Scientist: The target is a DNA-binding helix-turn-helix protein from Amygdalobacter nucleatus.

Target sequence: MDILQFVDRLNELFRRTQPETELEVERQQAKLPQDKLAKLANISVKTIQQYEQCQKDINQAPVYTLYKLAKVLHCSLEDLIEKVPVVQPGGGK

Starting nanobody, numbered sequentially along its chain: QVQLQESGGGLVQAGDSLRLSCAASGRIHFVYGFGWFRQAPGKEREFVAGISWDGSITHYADFVKGRFTISRDNVKNTVYLQMNSLKPEDTAVYYCAAIRLYFRRGRNWYYIYWGQGTQVTVSS

The two are predicted to dock like this:
């Protein structure tokens, strides 16, 4: 029995709530809908949606944009950056 | 970063019980599961038990056969491994693991953060 069977069960259980980006994870932890985060950070909802869906590269966001998001989410700018290289998983699903 | 600190290892006799603890800190809100692995000298690290972050599922390696129980404490961000009826073949370094899930390029991926390990030695 190996870790892959357990990870498969985790993915089945959490795939609907699984974040794609660090921004989405921090927003979900703060329990804020996208529109509420947008309002509090004075950033368009479209921009937040684009960062969360990797349609815009948050690593290229203006520093002030990251600052506002981090302030509202009570996290650091580093917490919002998509890290590279991405940590390689053991099972490519 | 996720930091994991194991404790509770030691030297015990066959048939004894031991409870391992793992304190998780850092960015643990990305962690969707915890596990215990073990590694005996000259052997590969092997899965022992896993628990989802909400406790709703657990998974055990076949060799456990009901002797070990994984559990967690939401308040303390701590994961436990209760080991009963210990055998000399359970002698190993036990590692706590935190499992991060993420979705990229249309696929689900995972990453494991490892603790530094705690020695469990079971004498006959």
């Amino acid at each position: 029995m190996d870790i892959l069977q357990f990870v498969d069960r985790l993915n089945e259980l959490f795939r609907r709530t699984q974040p794609e980006t660090e921004l989405e994870v921090e927003r979900q932890q703060a329990k804020l809908p996208q529109d509420k985060l947008a309002k509090l950070a004075n950033i368009s909802v479209k921009t937040i949606q684009q960062y969360e869906q990797c349609q815009k590269d948050i690593n290229q966001a203006p520093v002030y944009t990251l600052y506002k998001l981090a302030k509202v989410l009570h996290c650091s700018l580093e917490d919002l950056i998509e890290k590279v290289p991405v940590v390689q998983p053991g099972g490519g699903k | 970063q996720v930091q994991l600190q194991e404790s509770g290892g030691g030297l015990v006799q066959a048939g004894d019980s031991l409870r391992l603890s793992c304190a998780a800190s850092g960015r643990i809100h990305f962690v969707y599961g915890f596990g215990w692995f073990r590694q005996a000298p000259g052997k590969e690290r092997e899965f022992v038990a896993g628990i989802s972050w909400d406790g709703s599922i657990t998974h055990y390696a076949d060799f456990v056969k009901g002797r070990f129980t994984i559990s967690r404490d939401n308040v303390k961000n701590t994961v436990y491994l209760q080991m009963n009826s210990l055998k000399p073949e359970d002698t190993a370094v036990y590692y706590c693991a935190a499992i991060r899930l993420y979705f990229r390029r249309g696929r689900n991926w995972y990453y494991i953060y490892w603790g530094q390990g705690t020695q469990v030695t079971v004498s006959s």

Every structure and outcome here comes from computed predictions, not measurements.

I'm tempted to drop the binder's S56V mutant from the panel. Would that mean missing a better binder?

Colleague: No, it is predicted to bind about the same. Ser56 in CDR2 only grazes target Leu13, and valine finds no steady partner, so little seems to be at stake. The starting design remains the reference.

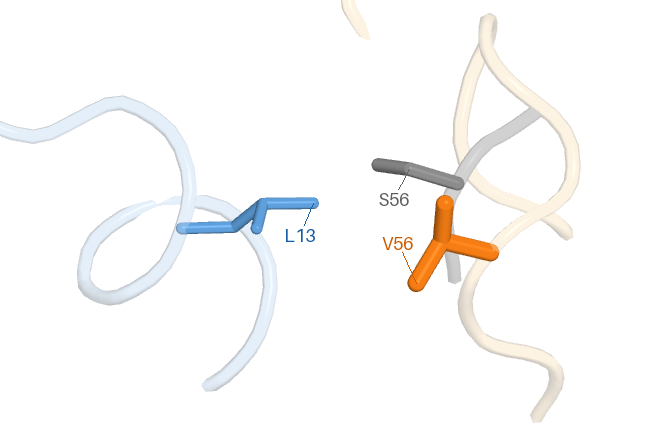
S56V beside target Leu13, with the old side chain gray, the new one orange and the target blue. Throughout, dashed lines are the polar contacts of just the one model drawn; the text counts only contacts that most of the models share.

Scientist: How would W53Y, F103Y and Y110F together alter engagement with the target?

Colleague: They strengthen predicted engagement, and this mutant becomes the reference. Binder Tyr53 rests against target Phe14, as tryptophan did. In CDR3, Tyr103 settles against target Glu20, which phenylalanine only brushed. Binder Phe110 keeps target Leu4 and Val7, a nonpolar patch suited to a ring without a hydroxyl, and trades Pro89 for Gln88. No single change can take the credit.

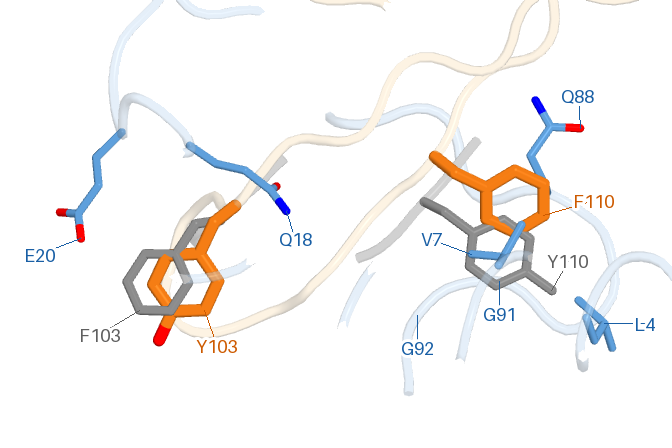
Y110F and F103Y with target Leu4, Val7, Glu20 and Gln88.

Scientist: Does R104S improve complementarity at the interface?

Colleague: No, predicted binding worsens. Arg104 in CDR3 forms salt bridges with target Glu22 and Glu82, hydrogen-bonds to the Pro19 backbone and lies along Glu20 and Thr21. Serine only skims target Cys54 and Glu82, and the binder shifts. It probably lacks the reach and charge this acidic patch calls for.

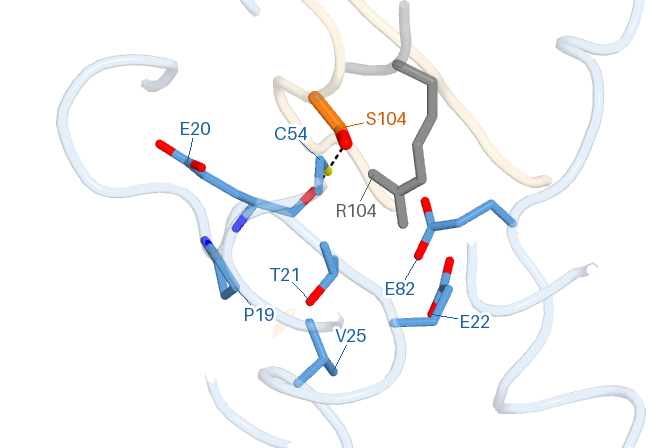
R104S among target Pro19, Glu20, Glu22 and Glu82.

Scientist: True or false: R104S with N108T and I112T would cost the binder some binding.

Colleague: True, binding is predicted to fall. In the reference, binder Arg104 holds its salt bridges, Asn108 leans on target Asn11, and Ile112 grazes target Ile3 and Gln88. The mutant cannot be placed reliably, so its contacts are unknown. Losing arginine is a plausible cause, since that hurts by itself.

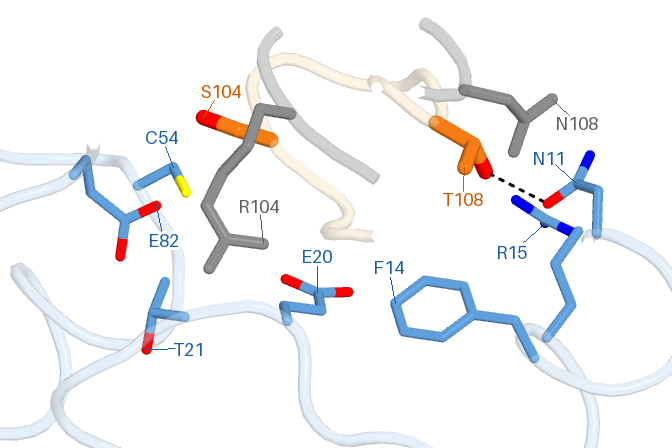
R104S and N108T with target Asn11, Glu20 and Glu82.

Scientist: Is the mutant with H59D, Y103D and R104V predicted to improve on the reference?

Colleague: No, it is a predicted step backward, with no dependable binding geometry. His59 in CDR2 had hydrogen-bonded to target Gln5 and Arg9 and rested on Phe6. The other changes remove the ring against target Glu20 and the arginine's salt bridges. Binder Asp103 might also be repelled by Glu20, though the effects cannot be separated.

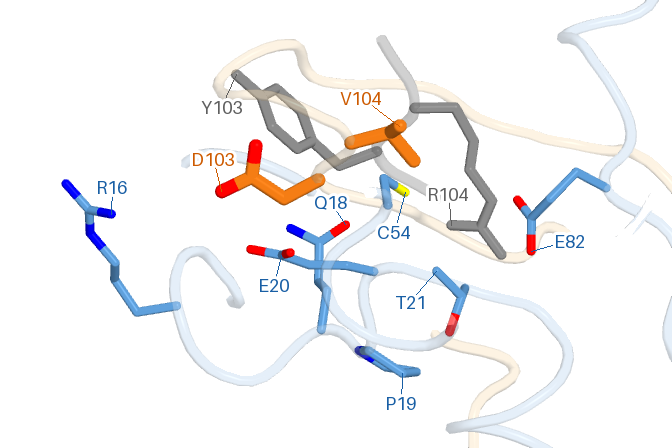
R104V and Y103D near target Gln18, Glu20 and Glu82.

Scientist: Would I miss a better binder by dropping the combination of R104S, N108S and I112T?

Colleague: No, drop it; predicted binding declines. Again the binder has no trustworthy placement. Serine, like threonine, is shorter than the asparagine that meets target Asn11, and neither rescues a mutant lacking binder Arg104. That says little about position 108 alone.

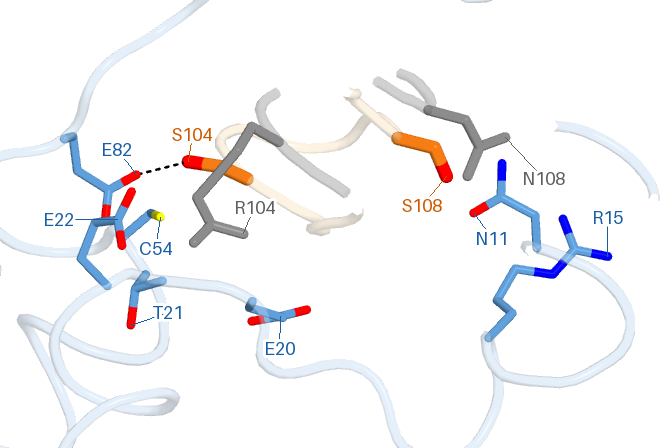
R104S and N108S with target Asn11, Glu22 and Glu82.

Scientist: What would H29Q, Y32L and Y102Q do to engagement?

Colleague: They weaken modelled engagement. In CDR1, the new glutamine keeps a hydrogen bond to target Gln29, and Leu32 still meets target Phe14 and Gln18. Binder position 102 swaps its backbone hydrogen bond to target Gln18 for a bond to the Glu20 backbone. However, the binder shifts, Tyr103 leaves target Glu20, and Arg104 loses its bond to target Pro19. Those indirect losses may outweigh the new contacts.

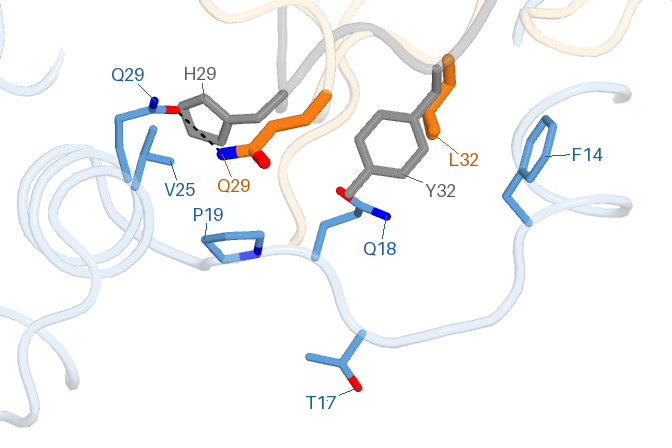
Y32L and H29Q with target Phe14, Gln18 and Gln29.

Scientist: Does I51L make for a better fit to the target?

Colleague: No, predicted binding is essentially unchanged. Either isomer at this CDR2 position only brushes target Phe6, so moving the side chain's branch probably matters little. The reference keeps Ile51.

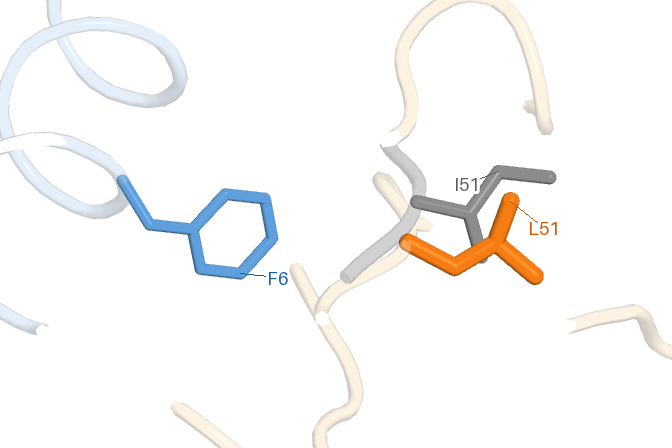
I51L beside target Phe6.

Scientist: True or false: I51Q, Y53W and W109F would sacrifice some binding.

Colleague: False; predicted binding is retained, though the reference stays. Binder Gln51 still grazes target Phe6, and Trp53 lacks tyrosine's contact with target Phe14. Binder Phe109 only skims the stretch from target Pro85 to Val87 that tryptophan covered. Meanwhile, binder Leu101 gains target Phe14 and His29 bonds to target Glu26, which may compensate.

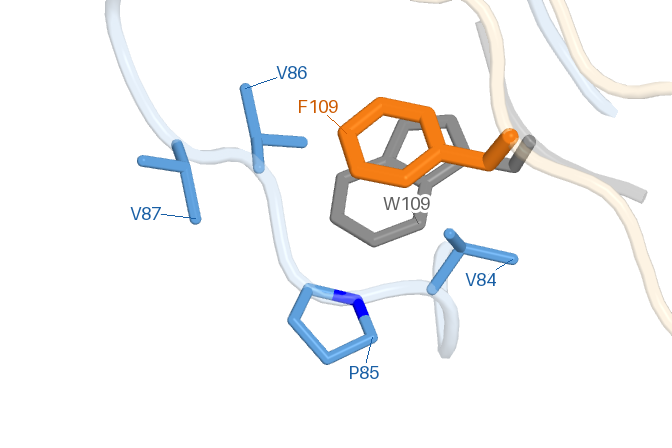
W109F beside target Pro85, Val86 and Val87.

Scientist: Should we expect V31F, W109M and I112T to improve on the reference?

Colleague: Yes, this is a predicted improvement and the new reference. Val31 in CDR1 had no steady partner, whereas phenylalanine reaches the nonpolar target residues Phe14 and Val25. Binder Met109 keeps only target Pro85, and Thr112 makes no lasting contact. The binder shifts, with its Phe30 gaining target Phe14 as Tyr32 lets go. Better coverage of that patch is an attractive explanation, but the changes arrive together.

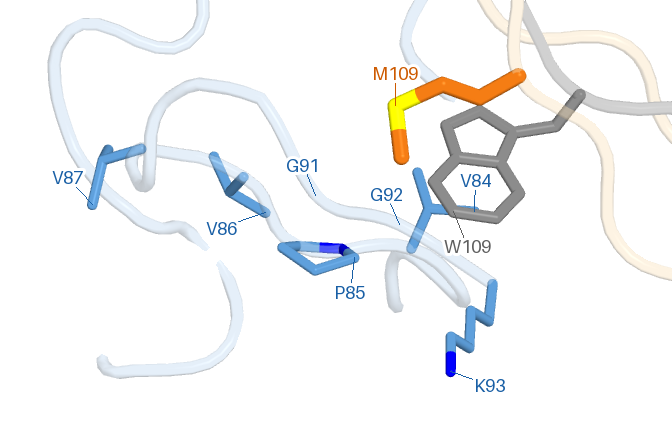
W109M with target Pro85, Val86 and Val87.

Scientist: I'm inclined to drop R104S on this new reference. Would I be overlooking a better binder?

Colleague: No, drop it; predicted binding declines sharply. Here binder Arg104 lies against target Cys54 and pairs with Glu82. Serine keeps only a faint touch on Cys54, and binder Tyr103 loses target Arg16. The long, charged side chain appears to matter in this arrangement too.

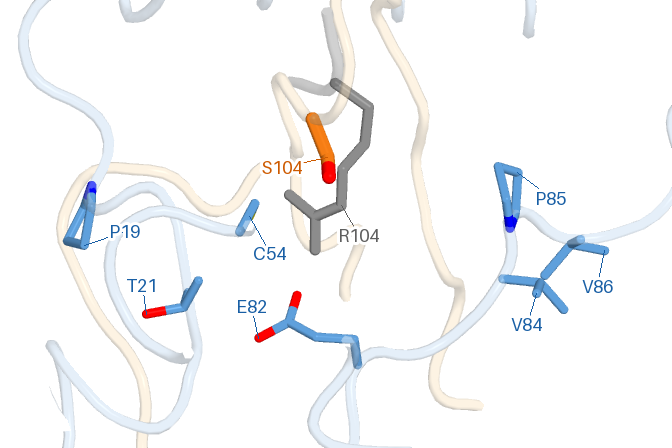
R104S near target Cys54 and Glu82.

Scientist: How would engagement respond to F31V, R107S and F110Y?

Colleague: It is predicted to weaken greatly. Binder Val31 gives up target Phe14 and Val25, and neighboring CDR1 contacts rearrange. Binder Ser107 loses only a glancing contact with target Gly91, while Tyr110 meets target Ile3, Leu4 and Val7 just as phenylalanine did. Position 31 shows the clearest loss, but the added hydroxyl or missing charge could contribute.

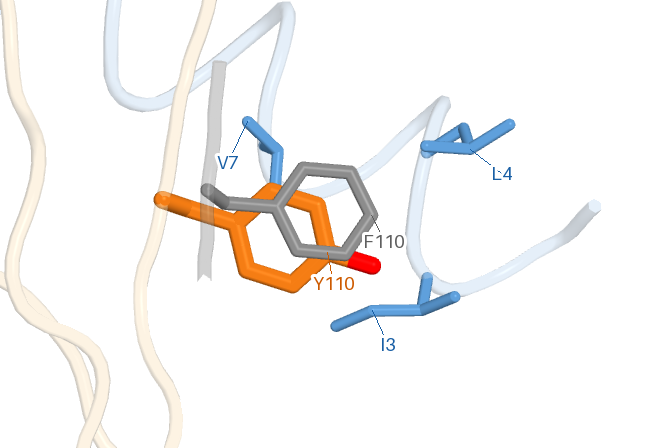
F110Y against target Ile3, Leu4 and Val7.

Scientist: Does F31R improve complementarity with the target?

Colleague: Yes, predicted binding improves, making this the reference. Binder Arg31 keeps target Phe14 and Val25 and adds Pro19, while binder Phe30 gains target Pro19 and Val25. The improvement comes despite binder Arg27 losing its salt bridge to target Asp79. Arg31 shows no salt bridge of its own, so its long hydrocarbon stem may be what helps, perhaps with a general attraction to the acidic surroundings.

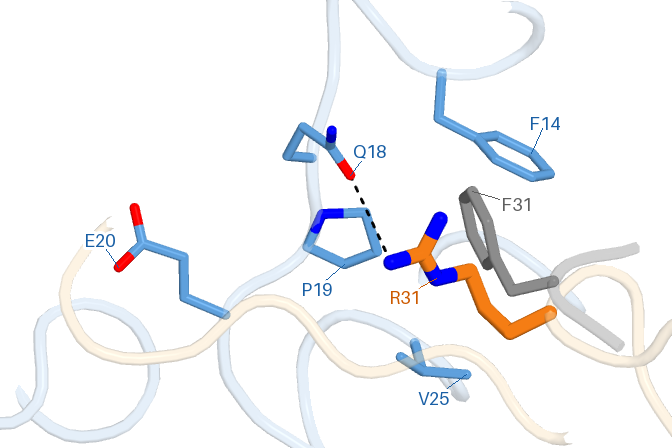
F31R with target Phe14, Pro19 and Val25.

Scientist: True or false: I51L, Y102D and F110M would cost some binding.

Colleague: True, the predicted loss is large, and no reliable complex emerges. Binder Phe110 had nestled against target Leu4, Val7, Gln88 and Gly90, with a hydrogen bond between its backbone and Gln88's. Flexible methionine may fill that space poorly, and binder Asp102 could repel target Glu22. I51L alone was neutral earlier, making it the least likely cause.

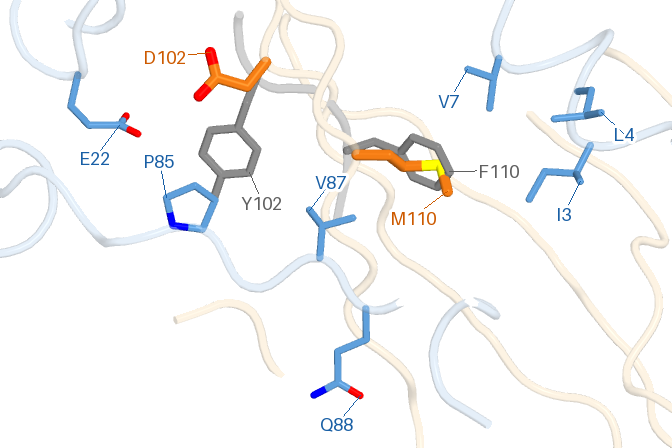
F110M and Y102D with target Leu4, Val7, Glu22 and Gln88.

Scientist: Is the combination of R100Y, R104H and Y111W predicted to beat the reference?

Colleague: No, it is predicted to be a large step backward. Binder Tyr100 hydrogen-bonds to target Glu22, and His104 to target Glu82 and the Glu20 backbone, but the arginines' salt bridges are gone. Binder Trp111 also loses tyrosine's contact with target Val86. This suggests that hydrogen bonds are a poor substitute for charge pairing here.

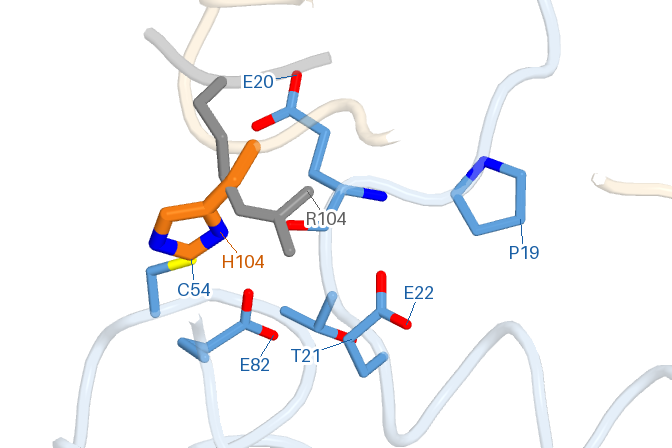
R104H among target Glu20, Glu22 and Glu82.

Scientist: If I drop the mutant with R27G, H29E and R104T, do I miss a better binder?

Colleague: No, expected binding falls steeply, and the mutant's placement is uncertain. Binder Arg27 had paired with target Glu26, and His29 had rested on target Val25 and Gln29. Removing binder Arg27 and Arg104 while adding glutamate probably leaves a poor match for this acidic surface.

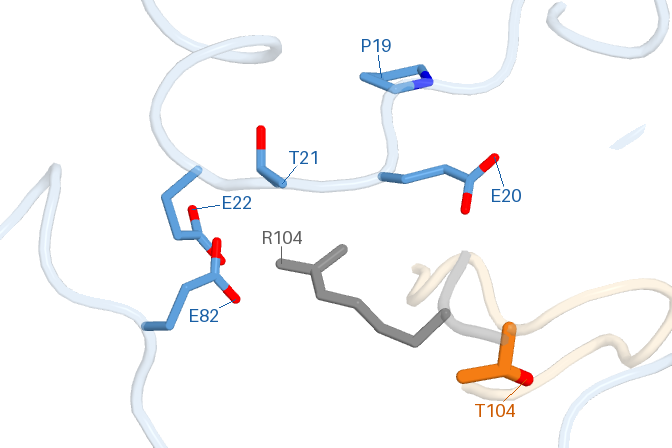
R104T laid onto the reference's pose, with target Glu20, Glu22 and Glu82.

Scientist: How would Y53P, R104L and Y111S affect engagement?

Colleague: They greatly weaken predicted engagement, leaving no credible placement. In the reference, binder Tyr53 hydrogen-bonds to target Gln29 and Tyr111 covers target Val86. Both rings disappear, proline may distort CDR2, and leucine cannot form the salt bridges of binder Arg104. Any of these could contribute.

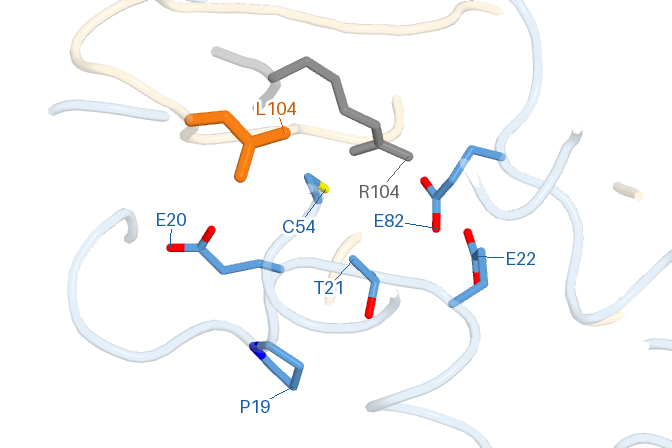
R104L near target Glu20, Glu22 and Glu82.

Scientist: Does T112R give a more complementary interface?

Colleague: No, predicted binding is far worse. Binder Thr112 only brushes target Ile3 and Gln88, and arginine only brushes Val87, so local contacts don't explain the drop. Further away, binder Phe30 loses target Phe14 and Gln28 and its backbone hydrogen bond to target Gln29, suggesting an indirect disturbance of CDR1.

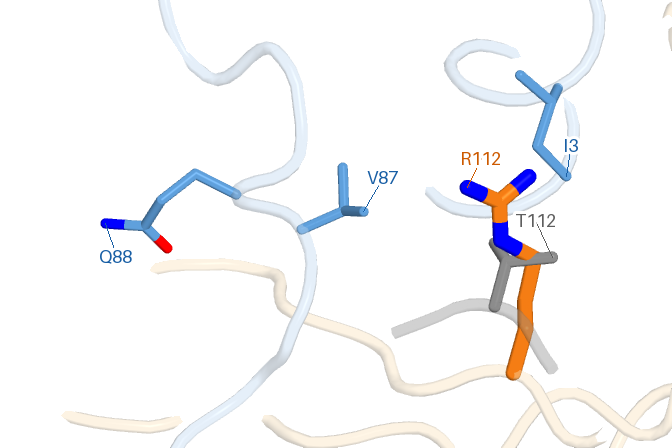
T112R with target Ile3, Val87 and Gln88.

Scientist: Which design comes out best overall?

Colleague: The reference established by F31R, which is predicted to bind far better than the start and has a confidently modelled interface. Relative to the start, it carries V31R, W53Y, F103Y, W109M, Y110F and I112T.

Final sequence: QVQLQESGGGLVQAGDSLRLSCAASGRIHFRYGFGWFRQAPGKEREFVAGISYDGSITHYADFVKGRFTISRDNVKNTVYLQMNSLKPEDTAVYYCAAIRLYYRRGRNMFYTYWGQGTQVTVSS

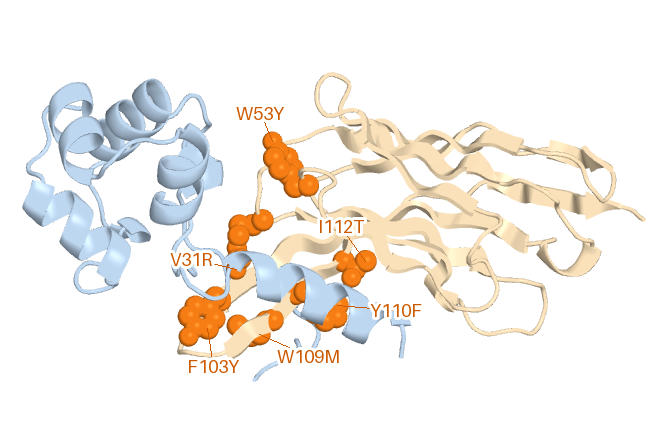
The final complex, with the target pale blue, the binder pale orange and side chains that differ from the start as orange spheres.

Scientist: What does this target want from a binder?

Colleague: The predictions favor long, positive side chains facing its glutamates. The firmest case is binder Arg104, pairing with target Glu22 and Glu82: every mutant replacing it fares worse, although only serine is tried alone. Binder Arg100 and Arg27 pair with target Glu22 and Glu26 respectively, but are replaced only in combinations.

They also favor covering target Phe14, Pro19 and Val25 with binder Phe30 and a long side chain at 31, where arginine beats phenylalanine. The nonpolar face of the target's first helix takes hydrophobic partners, with binder Phe110 on Leu4 and Val7, and the unvaried binder Phe47 and Ile99 on Ile3 and Phe6. Tyrosines at binder positions 53 and 103 belong to a favorable combination, while 51 and 56 tolerate the changes tried without benefit.

The predictions argue against removing the salt-bridging arginines and, less directly, against adding acidic residues near the target's glutamates. Positive charge still needs the appropriate site: arginine helps at binder position 31 but is strongly disfavored at 112.